# Side-chain changes in a minibinder against a tetratricopeptide repeat protein

The starting design was a 77-residue, three-helix minibinder against a tetratricopeptide repeat protein from Nonomuraea wenchangensis, or possibly one domain of it. All structures and effects on binding were computed, not measured.

Target sequence: MRAYREALRRCPDDRAALSLLGLQLIETGRAAEAVSLLVKVAGGRSRDADLLLVLGTAQLATEPERGRRTLARFLAVAPAGHPAVPRIRDLLLHPVPRYRLNVGT

Starting design: MSDFSFDDDESIDRNLEIAYELYEDGEVESSNEELRDIWRRLAEAYPEYGKMSEKERKETRKEFRKLFYETIRDLLA

In silico complex, binder last:
Amino acid sequence: MRAYREALRRCPDDRAALSLLGLQLIETGRAAEAVSLLVKVAGGRSRDADLLLVLGTAQLATEPERGRRTLARFLAVAPAGHPAVPRIRDLLLHPVPRYRLNVGT
Amino acid sequence: MSDFSFDDDESIDRNLEIAYELYEDGEVESSNEELRDIWRRLAEAYPEYGKMSEKERKETRKEFRKLFYETIRDLLA
């Protein structure tokens, strides 16, 4: 928590830093904290595909219906060649009530 | 022009430096050795990245971008 607050203090609008911090929180089993971090900057109107991807991934573990909506927005803004599009498209076609994120592969 | 977080070369350069500083200060934590931990990997790469030519830096940034997406894909597997 302290490290992420310091990074936000140094770079409050740095979208790459927010994406990377969000991803690290998810990897350490802290998806709800990743949602809290990212929702303020990726809220409603974000066109940053990578921010939406990380936020939606975290939300799948915490608020699955919202996560699916966020990932649908990701698909709407991502360029056709975006590397994550095939996995997200498949994931939204085969929804499950809750996702278990695969930490540590 | 790009809307992608990891598409801006200057942003990646800045994030390598920030990751290095925070990691050296003990502010970036990872206790799970099985994690890809891209944030820690950026921090560890920073000293050598600063010595690279721009061509070498471009290739390194592509590898970090690939790692970022592979990590998300694997989390969702």
């Amino acid at each position: 928590m302290r490290a992420y607050r310091e990074a936000l203090r140094r770079c409050p609008d740095d979208r790459a830093a927010l994406s990377l911090l969000g991803l690290q929180l998810i990897e350490t089993g802290r998806a709800a904290e990743a949602v809290s971090l990212l929702v303020k900057v990726a809220g409603g109107r974000s066109r940053d595909a990578d921010l939406l991807l990380v936020l939606g991934t975290a939300q799948l573990a915490t608020e699955p219906e919202r996560g699916r909506r966020t990932l649908a927005r990701f698909l709407a803004v991502a360029p056709a060649g975006h590397p994550a599009v095939p996995r997200i498209r498949d994931l939204l076609l085969h929804p499950v009530p809750r996702y278990r994120l695969n930490v540590g592969t | 022009m790009s809307d992608f977080s990891f598409d801006d070369d200057e942003s990646i350069d800045r994030n390598l430096e920030i990751a290095y500083e925070l990691y050296e200060d003990g502010e970036v934590e990872s206790s799970n050795e099985e994690l890809r931990d891209i944030w820690r990997r950026l921090a560890e790469a920073y000293p050598e990245y600063g010595k690279m030519s721009e061509k070498e830096r471009k290739e390194t940034r592509k590898e970090f971008r690939k790692l970022f997406y592979e990590t998300i894909r694997d989390l969702l597997a």

Binder helix 3 laid F68, Y69, I72, L75 and L76 along a largely hydrophobic surface that included target L23, I26, L53, V54 and L91. Helix 2 covered target L20, while helix 1 formed salt bridges to target R10 and D14. The binder's N-terminal loop ran past target A16 and D50.

## 1. R14F

The R14F change greatly decreased predicted affinity. In helix 1, R14 had formed a salt bridge with target D14, which phenylalanine cannot do. The variant could not be placed reliably, perhaps because an aromatic ring is a poor neighbour for a carboxylate.

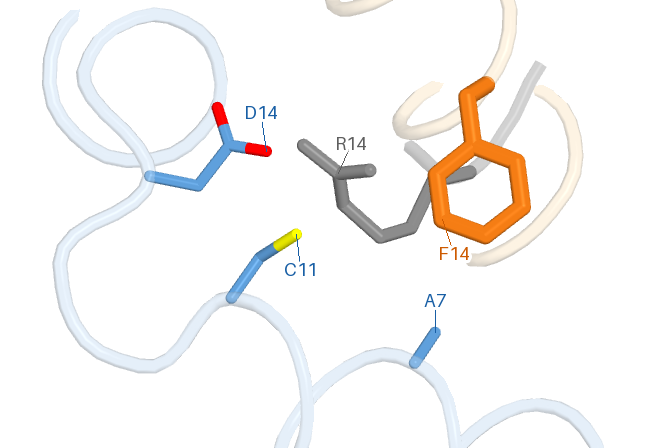
R14F near target A7, C11 and D14, with the old side chain gray, the new one orange and target residues blue. Each close-up shows one of several predicted models, with close polar atoms joined by dashes; only those that persist from model to model count as bonds in the text.

## 2. L75Q

For L75Q, the predicted call was far worse. L75, late in helix 3, had touched target I26, E27 and V103 and shared a backbone hydrogen bond with target N102. No dependable complex emerged. Glutamine could still offer that backbone bond, so lost hydrophobic contact seemed the likelier cause.

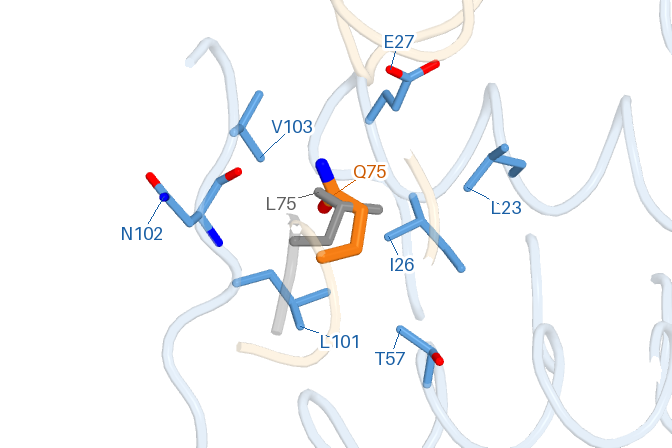
L75Q laid onto the earlier pose, near target I26, E27, N102 and V103.

## 3. F68N

Evaluated F68N: this binder was predicted to bind far more weakly than the current lead. From helix 3, F68 had spanned target S19, L20, L23, D50 and V54. The variant's position was uncertain; a short, polar amide probably could not cover that broad patch.

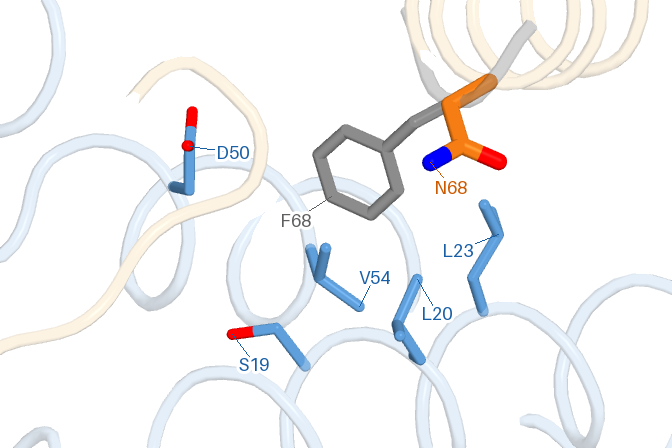
F68N among target S19, L20, L23, D50 and V54.

## 4. D3N, L42S, D74G

With D3N, L42S and D74G, the complex was expected to form less readily. Loop residue D3 had grazed target D48, L42 in helix 2 had met target L20, and the D74 backbone had hydrogen-bonded to target N102. No clear binding mode remained. Serine may have cost hydrophobic contact and glycine may have loosened helix 3, but the effects could not be separated.

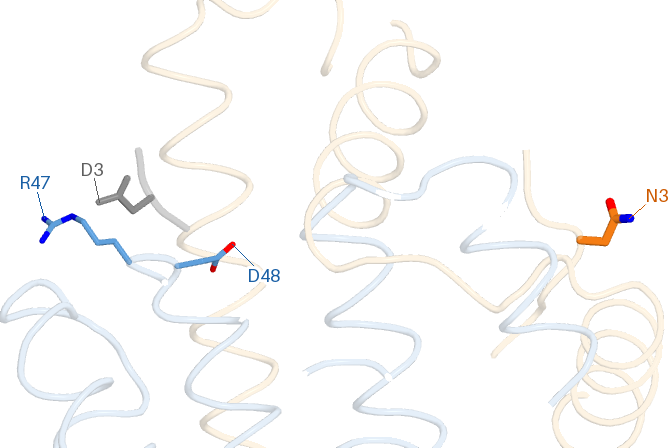
D3N laid onto the earlier pose, beside target R47 and D48.

## 5. I72N

Following I72N, the target was predicted to be bound far worse than by the current lead. I72 had rested against target L53 from the middle of helix 3. The variant lacked a trustworthy placement, plausibly because burying an amide against leucine leaves its hydrogen-bonding groups unsatisfied.

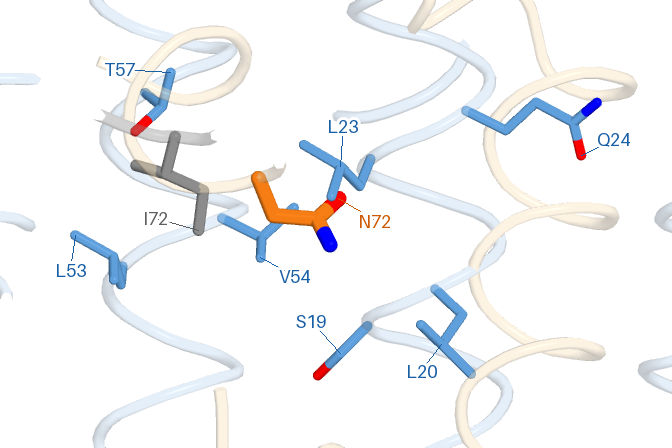
I72N laid onto the earlier pose, near target L23, L53, V54 and T57.

## 6. D3N, R73D

Checked in silico, D3N with R73D looked like an upgrade. Where D3 had only brushed target D48, N3 lay against target R47. In helix 3, R73 had lacked a steady partner, whereas D73 formed a salt bridge with target R87. Either change may have relieved repulsion between like charges.

The binder shifted: its F4 moved from target P79 and H82 to R15 and A16, and its R14 lost the salt bridge to target D14. Both changes were carried forward.

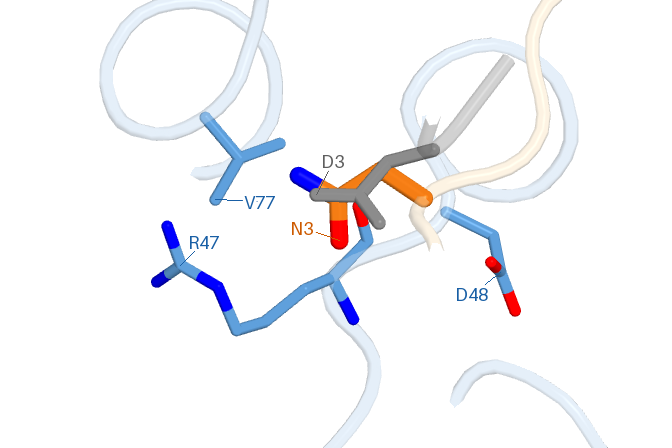
D3N with target R47, D48 and V77.

## 7. Y69F

The Y69F change sharply lowered predicted affinity. Y69 in helix 3 had hydrogen-bonded to target D50 and H82 while touching target L53 and P83. Phenylalanine lacks only the hydroxyl, yet no reliable complex was found, suggesting that those hydrogen bonds helped anchor the helix.

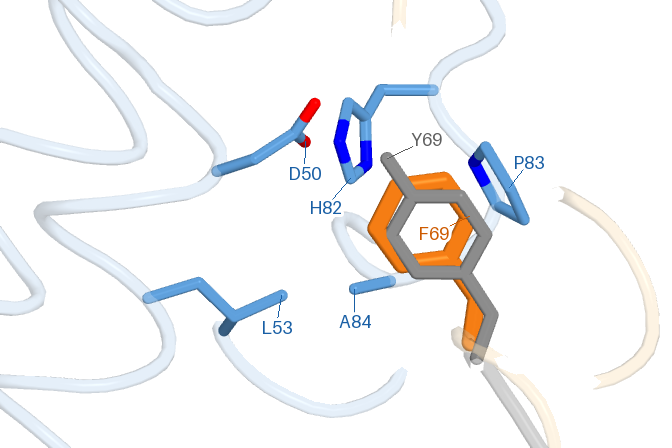
Y69F among target D50, L53, H82 and P83.

## 8. D7K, E34L, I38T

The computed call on D7K, E34L and I38T was far worse. Loop residue D7 had contacted target H82 and P83. In helix 2, E34 had formed a salt bridge with target R30, and I38 had covered target A17, L20 and L21. The variant's placement was unresolved; the charge reversal, the removed ion pair or the smaller, more polar threonine could each have contributed.

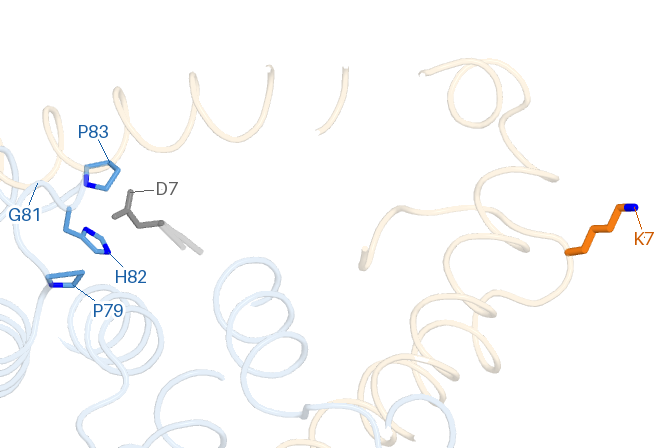
D7K laid onto the earlier pose, near target P79, H82 and P83.

## 9. F6L, I12V, E63A

With F6L, I12V and E63A, the binder was predicted to bind more strongly than the current lead. In the loop, L6 kept the backbone hydrogen bond to target D50 but gave up the phenylalanine's contacts with target A16 and L20. Position 12 in helix 1 and position 63 in helix 3 had no steady target contact before or after.

The pose shifted, returning binder F4 to target P79 and H82. A smaller residue at position 6 may have let the loop settle, though no change was isolated. All three were kept.

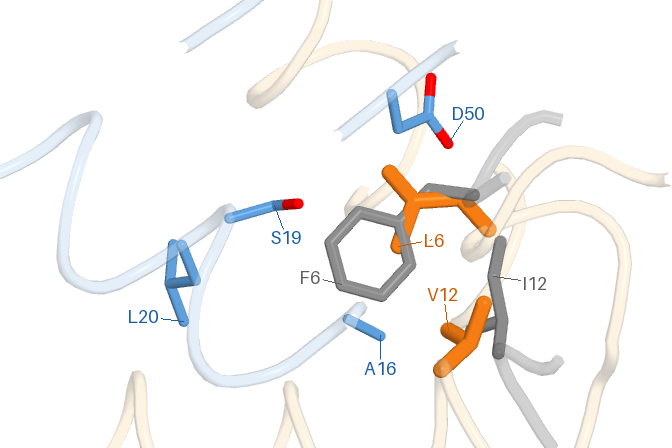
F6L and I12V, with target A16, S19, L20 and D50.

## 10. R14V, A19Q, L75Y

After R14V, A19Q and L75Y, the complex was expected to form far less readily. In the current lead, R14 again paired with target D14, A19 in helix 1 skimmed target L20, and L75 met target I26. The variant had no convincing pose. Valine removed a charge, while glutamine and tyrosine may have crowded their sites.

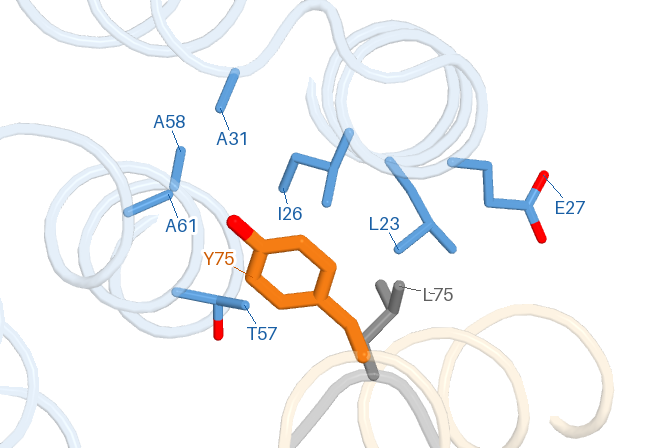
L75Y near target L23, I26, E27 and T57.

## 11. V28L

Following V28L, the target was predicted to be bound better than by the current lead. In the loop after helix 1, V28 had scarcely reached target Q24; the longer leucine settled against it. Backbone hydrogen bonds appeared from binder E29 to target Q24 and from binder S31 to target E27, although contacts with target L20 and Y4 were lost elsewhere. The extra reach probably helped seat this loop. The change was kept.

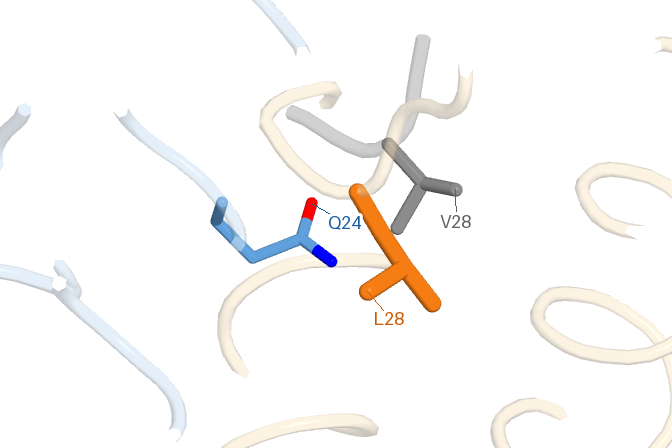
V28L beside target Q24.

## 12. L6Y, L22I, D25N

In silico, L6Y, L22I and D25N looked like a large downgrade. The binder shifted, and position 6 traded its backbone bond to target D50 for contact with target P83. In helix 1, I22 lost the leucine's contact with target A3. D25 had formed a salt bridge with target R2 and a hydrogen bond to the target A3 backbone, whereas N25 only grazed target R5. New contacts from helix 2 apparently did not compensate.

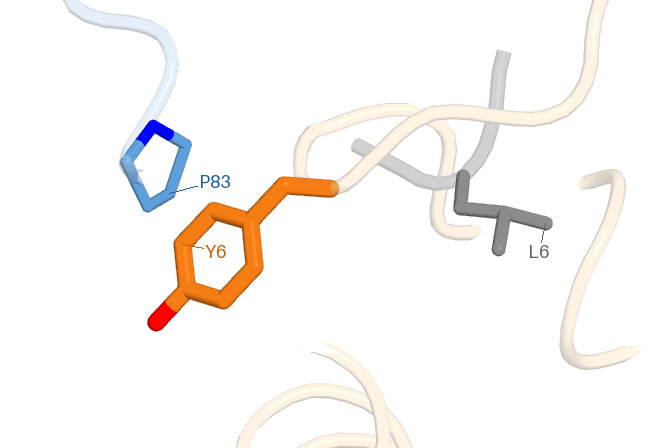
L6Y beside target P83, with the old binder laid onto the new pose.

## 13. R14D, F68L, L76R

Together, R14D, F68L and L76R greatly reduced predicted affinity. R14 had paired with target D14, F68 had covered target S19, L20, L23 and V54, and L76 in helix 3 had touched target T57, R87 and L91. No pose could be trusted. Aspartate near target D14 and arginine near target R87 would both bring like charges together, and leucine offers less surface than phenylalanine; any of these could have mattered.

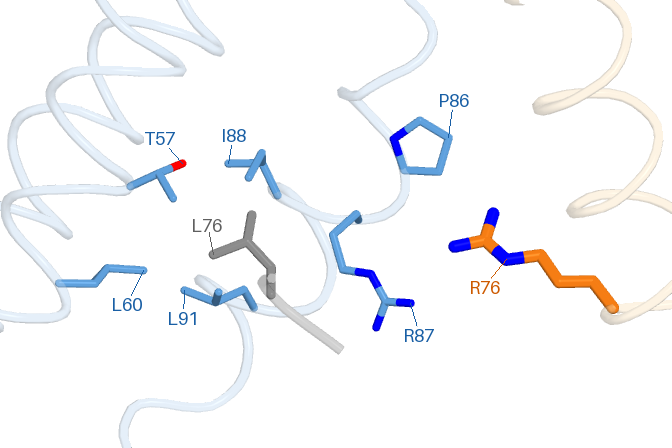
L76R laid onto the earlier pose, near target T57, R87 and L91.

## 14. R14H, E27W, L76E

For R14H, E27W and L76E, the predicted call was far worse. Binder loop residue E27 had hydrogen-bonded to the backbone of target M1 and R2, an acceptor role that tryptophan cannot fill. Mostly neutral histidine was probably a poor partner for target D14, and glutamate a poor match for target L91. With the binding mode uncertain, the cause stayed open.

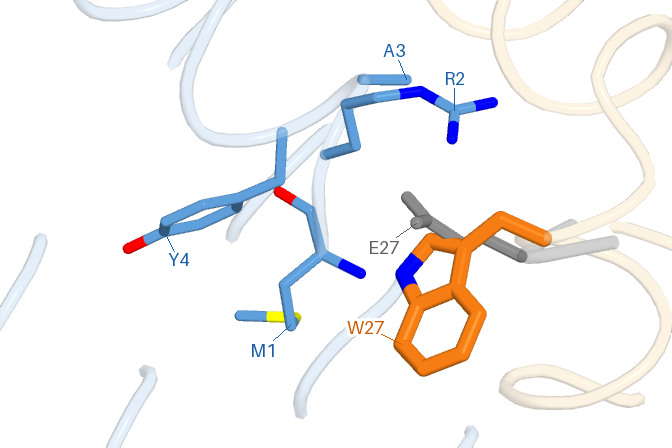
Binder E27W laid onto the earlier pose, near target M1, R2, A3 and Y4.

## 15. L6K, D25S

With L6K and D25S, the complex was expected to form much less readily. Neither new residue held a steady contact, so their links to target D50, R2 and A3 disappeared. As the pose shifted, binder N3 and F4 also left target A49. As in variant 12, positions 6 and 25 changed together, so either could have been responsible.

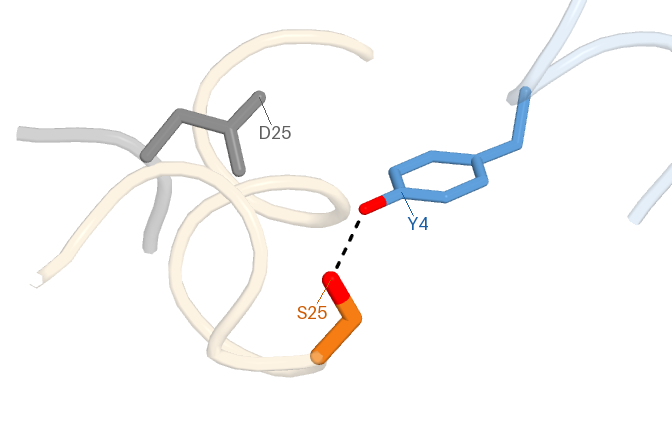
D25S near target Y4, with the old binder laid onto the new pose.

## 16. E27Y, F68L

Following E27Y and F68L, the target was predicted to be bound far worse than by the current lead. The changes removed the carboxylate that had engaged the backbone of target M1 and R2, and the ring beside target L23 and V54. The variant could not be positioned with confidence, and neither loss was isolated.

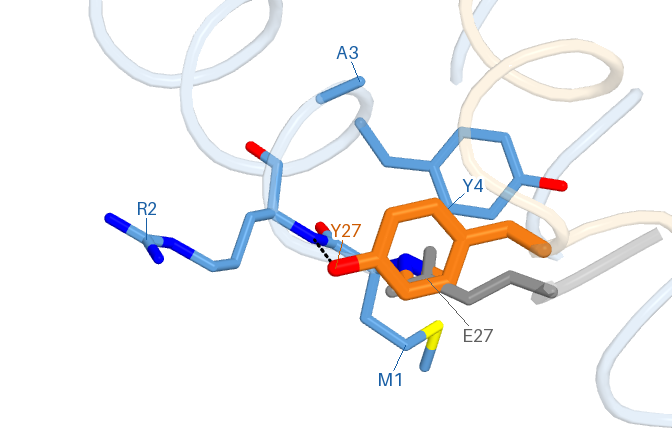
Binder E27Y near target M1, R2, A3 and Y4.

## 17. N15A

Checked in silico, N15A looked like an upgrade. N15 in helix 1 had hydrogen-bonded to the backbone of target A16 and A17; alanine only lightly touched target A16 and L20. Binder L6 gained contact with target A16, while binder F68 lost target L20. These contacts did not clearly explain the gain, though alanine favors helices and is cheaper to bury than an amide. The change was kept.

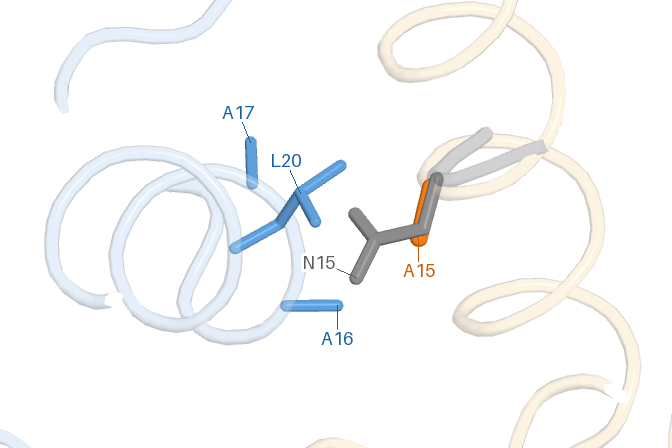
N15A with target A16, A17 and L20.

## The final design

Variant 17 was the best overall and was predicted to bind far better than the start, with a confidently modelled interface. It carried D3N, F6L, I12V, N15A, V28L, E63A and R73D.

Final sequence: MSNFSLDDDESVDRALEIAYELYEDGELESSNEELRDIWRRLAEAYPEYGKMSEKERKETRKAFRKLFYETIDDLLA

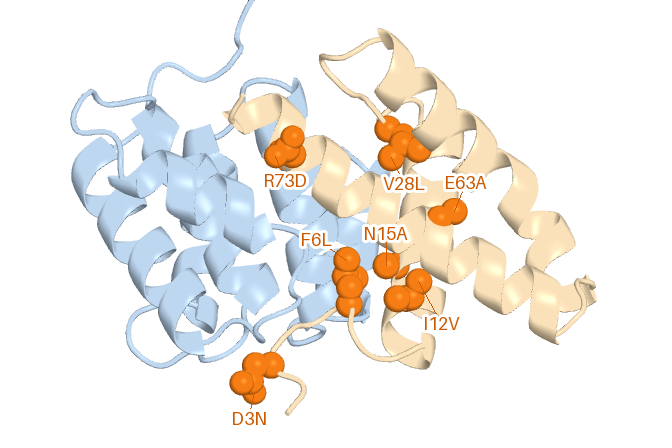
The whole final complex, with the target pale blue, the binder pale orange and side chains that differ from the start as orange spheres.

## What this target wants from a binder

The predictions favored a hydrophobic face on helix 3, with F68, I72 and L75 against target L23, V54, L53 and I26, plus the Y69 hydroxyl directed at target D50. They also favored arginine at binder position 14 opposite target D14, a small alanine at 15, and leucine at 28 to reach target Q24. Single changes supported each of these preferences.

Combined changes gave less certain support for a neutral residue at binder position 3, leucine at 6 and 76, aspartate at 73 facing target R87, and acidic residues at 25 and 27 near the target's N-terminus.

The predictions disfavored polar amides on the hydrophobic face of helix 3, removal of the Y69 hydroxyl, and every variant that replaced binder R14. Placing like charges beside target D14 or R87 also appeared best avoided.